A site made of helices and flanking loops poses a mixed chemical problem: a binder must cover nonpolar side chains while accommodating the charges and exposed backbone beside them. Here the target is a CopG-family ribbon-helix-helix protein from Stenotrophomonas, and the binder is an antibody Fv. All structures and binding outcomes are computer predictions, not measurements.

Target: MPRLIKPPSPQHLPKVMLPEAMHQALQVQASTAGVTIAEAVRQVLTRAIAKPFSQSKPFEPGARVALAPVSAPADLVGKVKARAAREQVSVAEVVRRALNDFLNLNEGRE

Starting binder: VH: QVQLQQSGPRLVRPSQTLSLTCAISGDSIDRLFVAWSWIRQSPSRGLEWLGRTFNLNEPRNDYAVSVKSRITVNPDTSRNQFTLQLNSVTPEDTALYYCARYAIVFIDGKKELRSYWGQGTLVTVSS VL: QSALTQPASVSGSPGQSITISCTGTSSDVERFNYVNWYQQHPDKAPKVLLYEVNKRPSGVSSRFSGSKSGNTASLTISGLQAEDQADYHCSSPANKRTRVFGGGTKLTVL

A model of the two together, with the target as the first chain:
Amino acid sequence: MPRLIKPPSPQHLPKVMLPEAMHQALQVQASTAGVTIAEAVRQVLTRAIAKPFSQSKPFEPGARVALAPVSAPADLVGKVKARAAREQVSVAEVVRRALNDFLNLNEGRE
Amino acid sequence: QVQLQQSGPRLVRPSQTLSLTCAISGDSIDRLFVAWSWIRQSPSRGLEWLGRTFNLNEPRNDYAVSVKSRITVNPDTSRNQFTLQLNSVTPEDTALYYCARYAIVFIDGKKELRSYWGQGTLVTVSS
Amino acid sequence: QSALTQPASVSGSPGQSITISCTGTSSDVERFNYVNWYQQHPDKAPKVLLYEVNKRPSGVSSRFSGSKSGNTASLTISGLQAEDQADYHCSSPANKRTRVFGGGTKLTVL
């Protein structure tokens, strides 16, 4: 029989700073979908965390904006942290790479 | 290139269910944050947005208030298509029906609306 | 059910500029930041001309421009040409997740 265990409490992702253009793009996508930015980030991470990222270099310095706090299921946060450790980058960089791939996956990736 | 091909009956009797299919090529129904919509057009009502299915790792549907009690939009990932079902039709549902993809795409931080429409299906509701 | 009012028809001569209005019946001016404009030739599906009031997708002529003031959005076509003869539709959010269209405007090029 499957055990019935109360799932762990949601956890916060560490603070993430996004390039300004990425933050604006994310805002538009969330607004278009009728969801919060946090929900958009959760959905992107859920889809992207098991896949290779197209961007392997750290994002360049420049004007950045703080992403609003994001809480997520503990297993998703754990996967993001494990990915960051495996690739020897910050959690913030994993999030930035996932968002970059999401924002550039449409037919406009020429 | 993205193409949307519509199919379905052109004549439906009152009280029946109108059922249309939109087959997708050049894209996937499973793409995150893409809206797959149905819109209809009649001389008396102009363009009417009916509803959409929207992928957020599970399909999420939004419907116009005017048809919300009668409409269902269903994605079908195995066939890469989505359907419109409109129950209990009346002659007021006679219209040219379009399926459409609505997506904001981003290239180098610059956004652009990309919108593709099917060819249209004229559905007549009469006895 | 249209929450957006457009003139039923407008006309102009080649080379002139014309403007088509799209007026909401509510004072929610924020939804008017997301007005789209569509061009529709006879027996064809609508095609996006402008989104977010004044932004042109790739391939749309700079003769098409847009503006808004309060709950009224405007489409302006400069240098009117015979191929501009078509129906023009505005669209805006009805709420965060749904949309509405205006009644449409028939443009005749004389």

H: and L: mark the binder's heavy and light chains, each numbered sequentially, and target residues have no prefix. Each variant is built from and compared with the parent, the best design so far.

## Variant 1

Q: Neither H:D108 in CDR-H3 nor L:F32 in CDR-L1 steadily touches the target. Would H:D108S/L:F32L be a step backward?

A: No, a predicted step forward, and this becomes the parent. Neither replacement makes steady contact, though H:F106 gains packing against V28. Removing a negative charge may suit the target's nearby acidic residues, but this variant cannot separate the swaps.

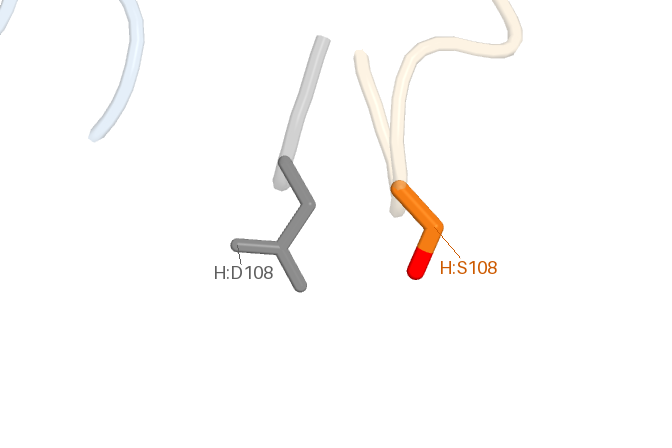
H:D108S, with the old side chain gray and the new orange; target residues, blue in close-ups, are too distant to appear. Each close-up shows one of several predicted models, with close polar atoms joined by dashes; the discussion ignores those that don't recur across predictions.

## Variant 2

Q: H:N57 in CDR-H2 hydrogen-bonds to Q43 and R47, H:I104 in CDR-H3 rests against V28 and bonds through its backbone to Q29, and L:N33 has no stable contact. Is H:N57E/H:I104P/L:N33K an improvement or a regression?

A: A large predicted regression. H:E57 keeps a backbone bond to Q43 but loses R47, H:P104 only grazes the helix, and L:K33 stays clear. Proline lacks a backbone NH and may distort the loop, though the blame could be shared.

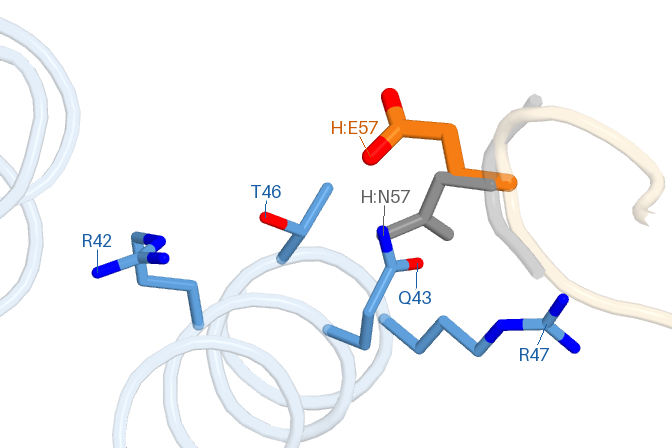
H:N57E beside Q43, T46 and R47.

## Variant 3

Q: In CDR-H3, H:V105 lies against N106 and E107, H:I107 has no steady partner, and H:R114 brushes G108. How does H:V105H/H:I107H/H:R114V affect binding strength?

A: Predicted strength decreases. H:H105 adds a hydrogen bond to the G108 backbone, H:H107 skims E107, and H:V114 makes no lasting contact. Partly burying polar histidines may cost more than that bond repays.

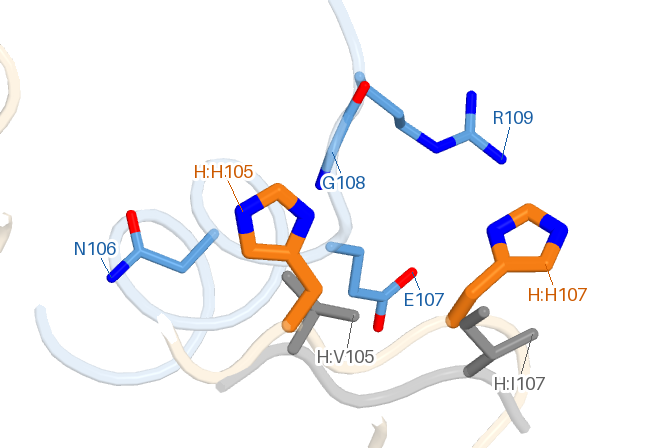
H:V105H/H:I107H with N106, E107, G108 and R109.

## Variant 4

Q: H:L32 in CDR-H1 nestles among Q43, V44, R47 and F102. Would H:L32V set the binder back?

A: No, modelled binding improves, giving a new parent. Valine retains only F102, and H:D30 loses its bonds to R47, but CDR-H3 gains contacts with Q29, N104 and E107. The smaller side chain may let the binder settle differently.

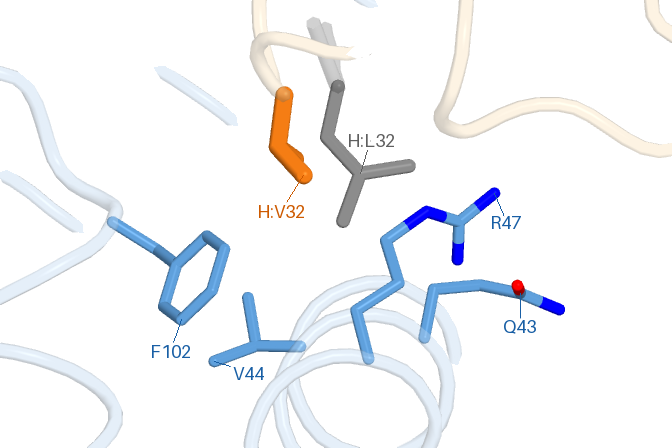
H:L32V among Q43, V44, R47 and F102.

## Variant 5

Q: H:S108 just reaches G108. Does H:S108D improve on the parent or fall behind it?

A: It falls far behind in predicted binding. Aspartate finds no steady partner, and E107 loses contacts with H:F106 and H:I107 while gaining a salt bridge to H:R101. Together with variant 1, this suggests that negative charge here suits the target's glutamate-bearing tail poorly.

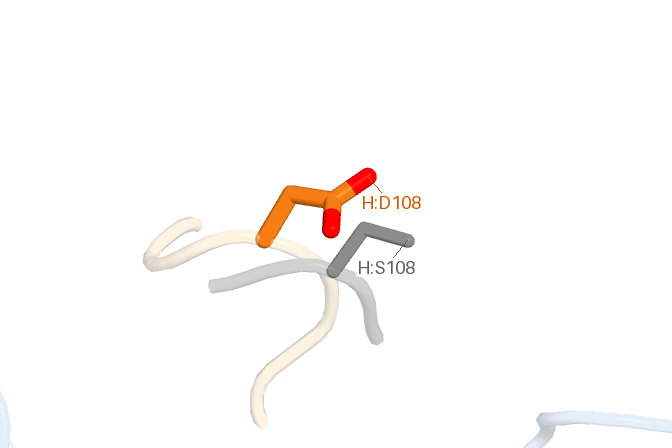
H:S108D, with no target residue near enough to show.

## Variant 6

Q: H:V32 touches F102, while in CDR-H2, H:N55 hydrogen-bonds to R47 and H:E58 has no stable contact. What is the impact of H:V32L/H:N55L/H:E58P?

A: Computed binding strength increases, and all three swaps carry forward. H:L32 regains Q43, V44 and R47, H:L55 keeps a backbone bond to R47, and H:D30 recovers its salt bridge. H:P58 makes no steady contact but may stiffen its loop. Since valine did better in variant 4, leucine's return need not be the cause.

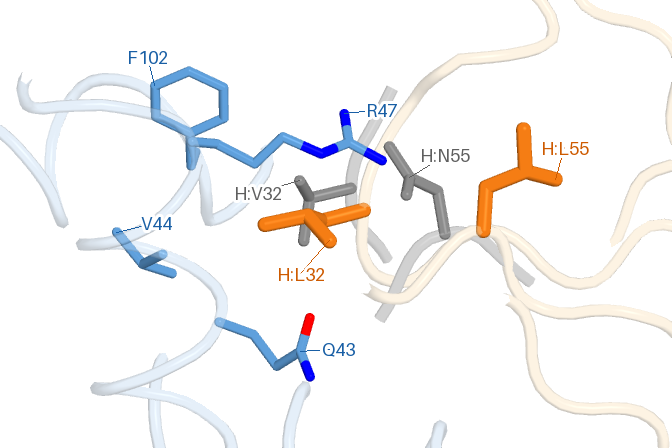
H:V32L/H:N55L with Q43, V44, R47 and F102.

## Variant 7

Q: H:V105 now leans on E107. Would H:V105K be a step backward?

A: Yes, predicted binding worsens. Lysine reaches N106, E107 and E110 and bonds to the N106 backbone, but H:F106 loses its bond to N104 and its packing against L105. As with histidine earlier, a larger polar residue may fit this loop less well than valine.

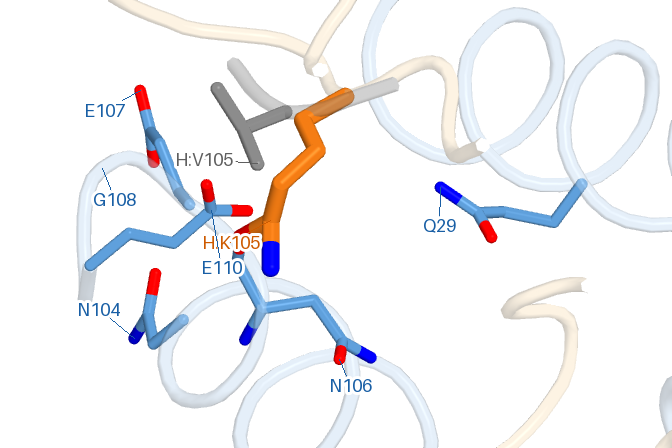
H:V105K near N104, N106, E107 and E110.

## Variant 8

Q: H:Y102 in CDR-H3 has no lasting target contact. Is H:Y102L an improvement or a regression?

A: A regression in modelled binding. Leucine makes no steady contact either, and the interface contacts do not explain the loss. Tyrosine might support the loop's shape.

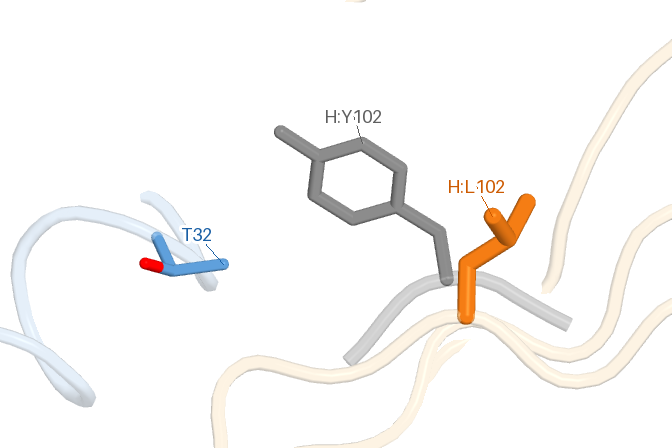
H:Y102L near T32.

## Variant 9

Q: Neither H:P59 in CDR-H2 nor L:E30 in CDR-L1 engages the target steadily. What does H:P59I/L:E30R do to binding strength?

A: Predicted strength is essentially unaffected, so the parent stays. H:R101 gains a salt bridge to E107, but both replacements remain out of steady contact, which probably explains the tolerance.

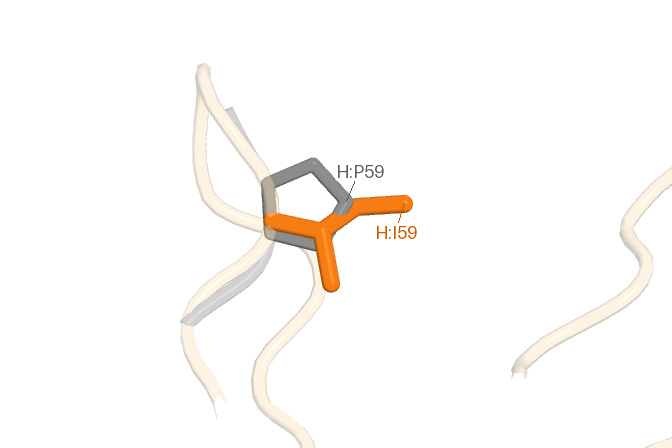
H:P59I, with no target residue within drawing range.

## Variant 10

Q: H:F33 in CDR-H1 contacts Q29, A40, V44 and L103; in CDR-H2, H:L56 covers Q43 and H:R60 bonds to the A33 backbone. Would H:F33W/H:L56K/H:R60G be a setback?

A: Yes, predicted binding is far worse. No reliable bound arrangement emerges, so the new contacts are unknown. A bulkier ring, a charge replacing leucine or glycine's flexibility could each contribute.

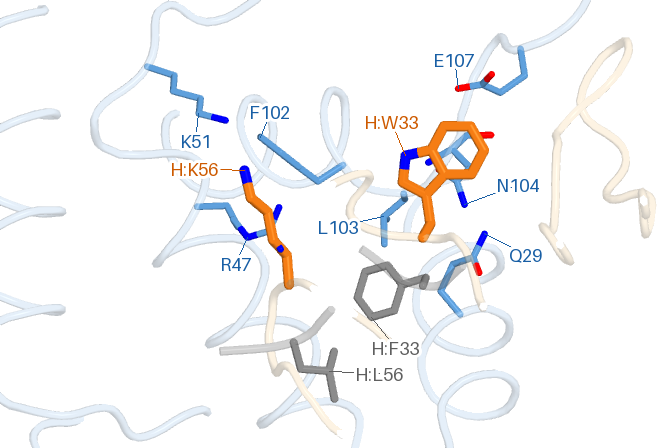
H:F33W/H:L56K overlaid on the parent's pose, near Q29, R47, F102 and L103.

## Variant 11

Q: H:N57 bonds to Q43 through both backbone and side chain, and touches T46. Is H:N57T a gain or a loss?

A: Neither; it is predicted to perform on par and is not kept. Threonine preserves the backbone bond and T46 packing, suggesting that the side-chain bond is dispensable.

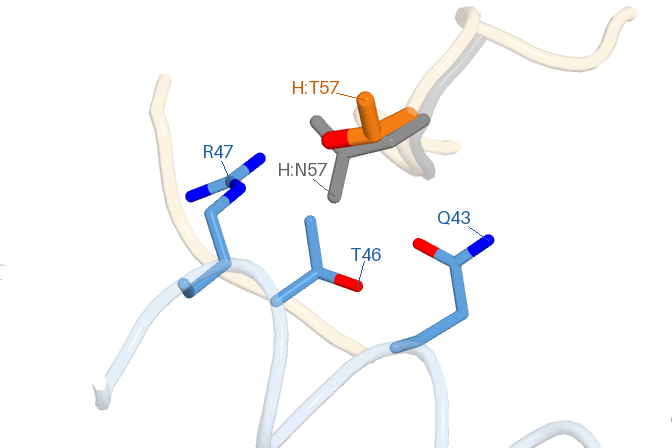
H:N57T beside Q43, T46 and R47.

## Variant 12

Q: H:D30 in CDR-H1 holds R47 with a salt bridge and a backbone hydrogen bond. How does H:D30E affect binding?

A: Computed strength is about the same, and the parent stands. Glutamate loses the salt bridge but keeps the backbone bond, while H:L32 gains one to N104. The bridge may be worth little, or its loss may be offset.

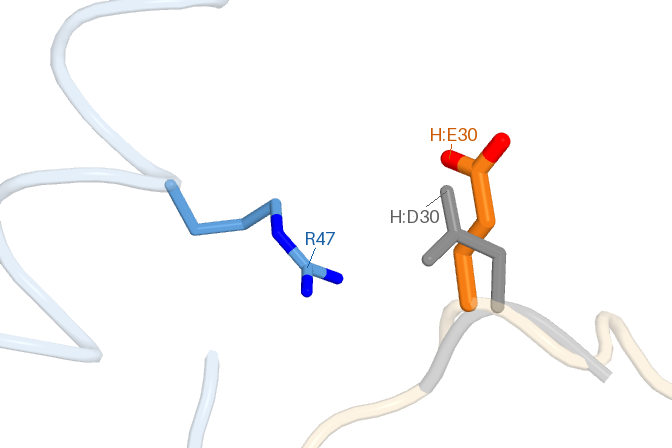
H:D30E next to R47.

## Variant 13

Q: H:F33 sits among Q29, A40, V44 and L103, and the H:L55 backbone bonds to R47. Would H:F33V/H:L55N be a step backward?

A: Yes, a large one in predicted binding. H:N55 keeps the backbone bond, but H:V33 leaves A40, V44 and L103 for T32 and A33. Valine is probably too small to fill the ring's place, though neither swap is tested alone.

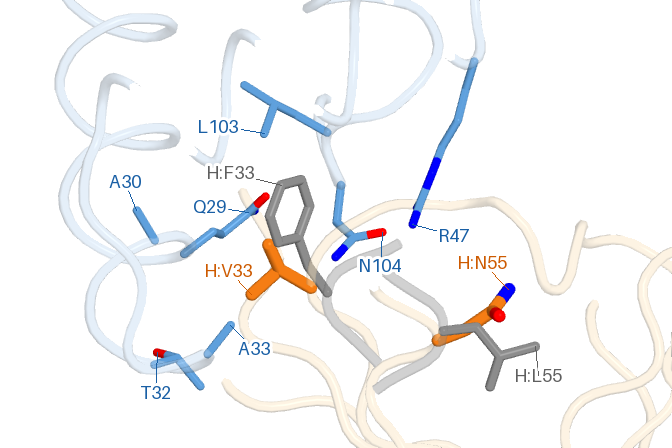
H:F33V/H:L55N with Q29, T32, A33, R47 and N104.

## Variant 14

Q: H:F54 and H:R60 both contact A33, while H:F106 covers A25, V28 and L105 and pairs its backbone with N104, N106 and E107. Is H:F54L/H:R60M/H:F106H an improvement or a regression?

A: A predicted regression. H:L54 still touches A33, but H:M60 loses the hydrogen bond there, and H:H106 holds the tail without reaching A25 or V28. Polar histidine may suit that nonpolar patch poorly, although the other swaps could contribute.

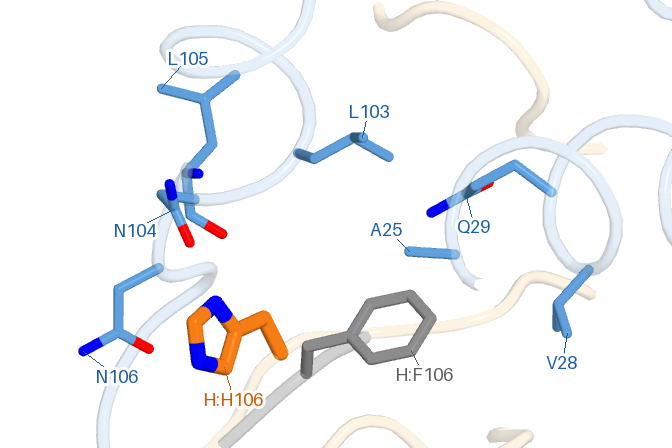
H:F106H with A25, V28, N104, L105 and N106.

## Variant 15

Q: H:I104 presses against V28, and its backbone bonds to Q29 and N104. What is the impact of H:I104T?

A: Expected binding strength decreases. Threonine keeps V28 and Q29 but loses the N104 bond. Smaller and more polar, it probably covers V28 less well.

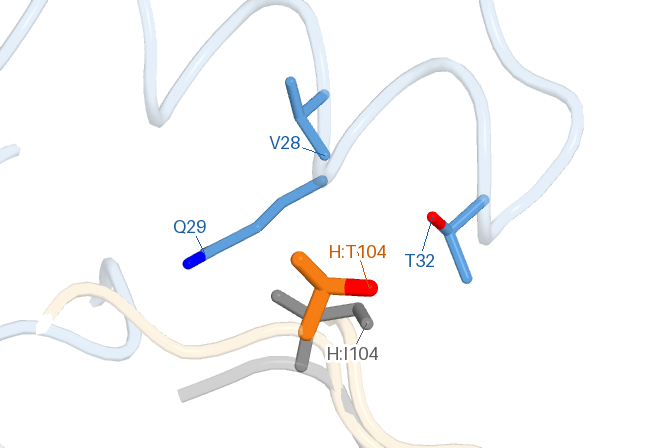
H:I104T beside V28, Q29 and T32.

## What this target wants

The best design is variant 6, which differs from the start by H:N55L/H:E58P/H:D108S/L:F32L. It is predicted to bind far better than the start, with a confidently modelled interface.

Final binder: VH: QVQLQQSGPRLVRPSQTLSLTCAISGDSIDRLFVAWSWIRQSPSRGLEWLGRTFLLNPPRNDYAVSVKSRITVNPDTSRNQFTLQLNSVTPEDTALYYCARYAIVFISGKKELRSYWGQGTLVTVSS VL: QSALTQPASVSGSPGQSITISCTGTSSDVERLNYVNWYQQHPDKAPKVLLYEVNKRPSGVSSRFSGSKSGNTASLTISGLQAEDQADYHCSSPANKRTRVFGGGTKLTVL

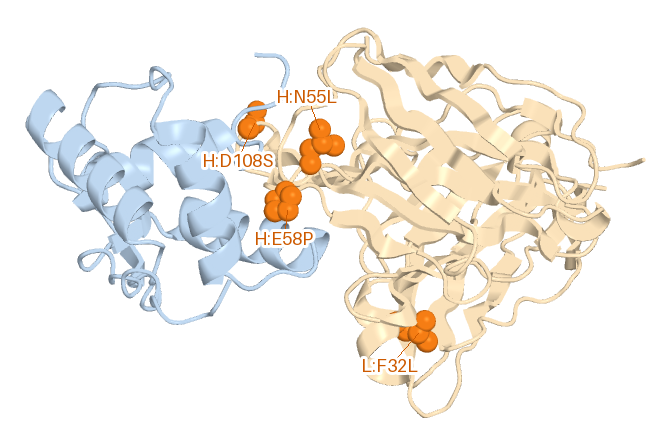
The final complex, with the target pale blue, the binder pale orange and side chains that differ from the start as orange spheres.

The predictions favor a heavy-chain interface built on nonpolar packing and backbone hydrogen bonds. Phenylalanine suits H:33, against A40, V44 and L103, and H:106, against A25, V28 and L105, although both are tested only in combined swaps. Single swaps support isoleucine at H:104, compact valine at H:105, neutral serine at H:108 and tyrosine at H:102.

Around Q43 and R47, the models allow more freedom: aspartate or glutamate at H:30, asparagine or threonine at H:57, and valine or leucine at H:32. Leucine at H:55 and proline at H:58 are supported only as part of a group.

The predictions argue against aspartate at H:108, larger polar residues at H:105, and threonine or probably proline at H:104. They also caution against judging a swap by its own new contacts, which may come at the expense of a neighbor such as H:F106.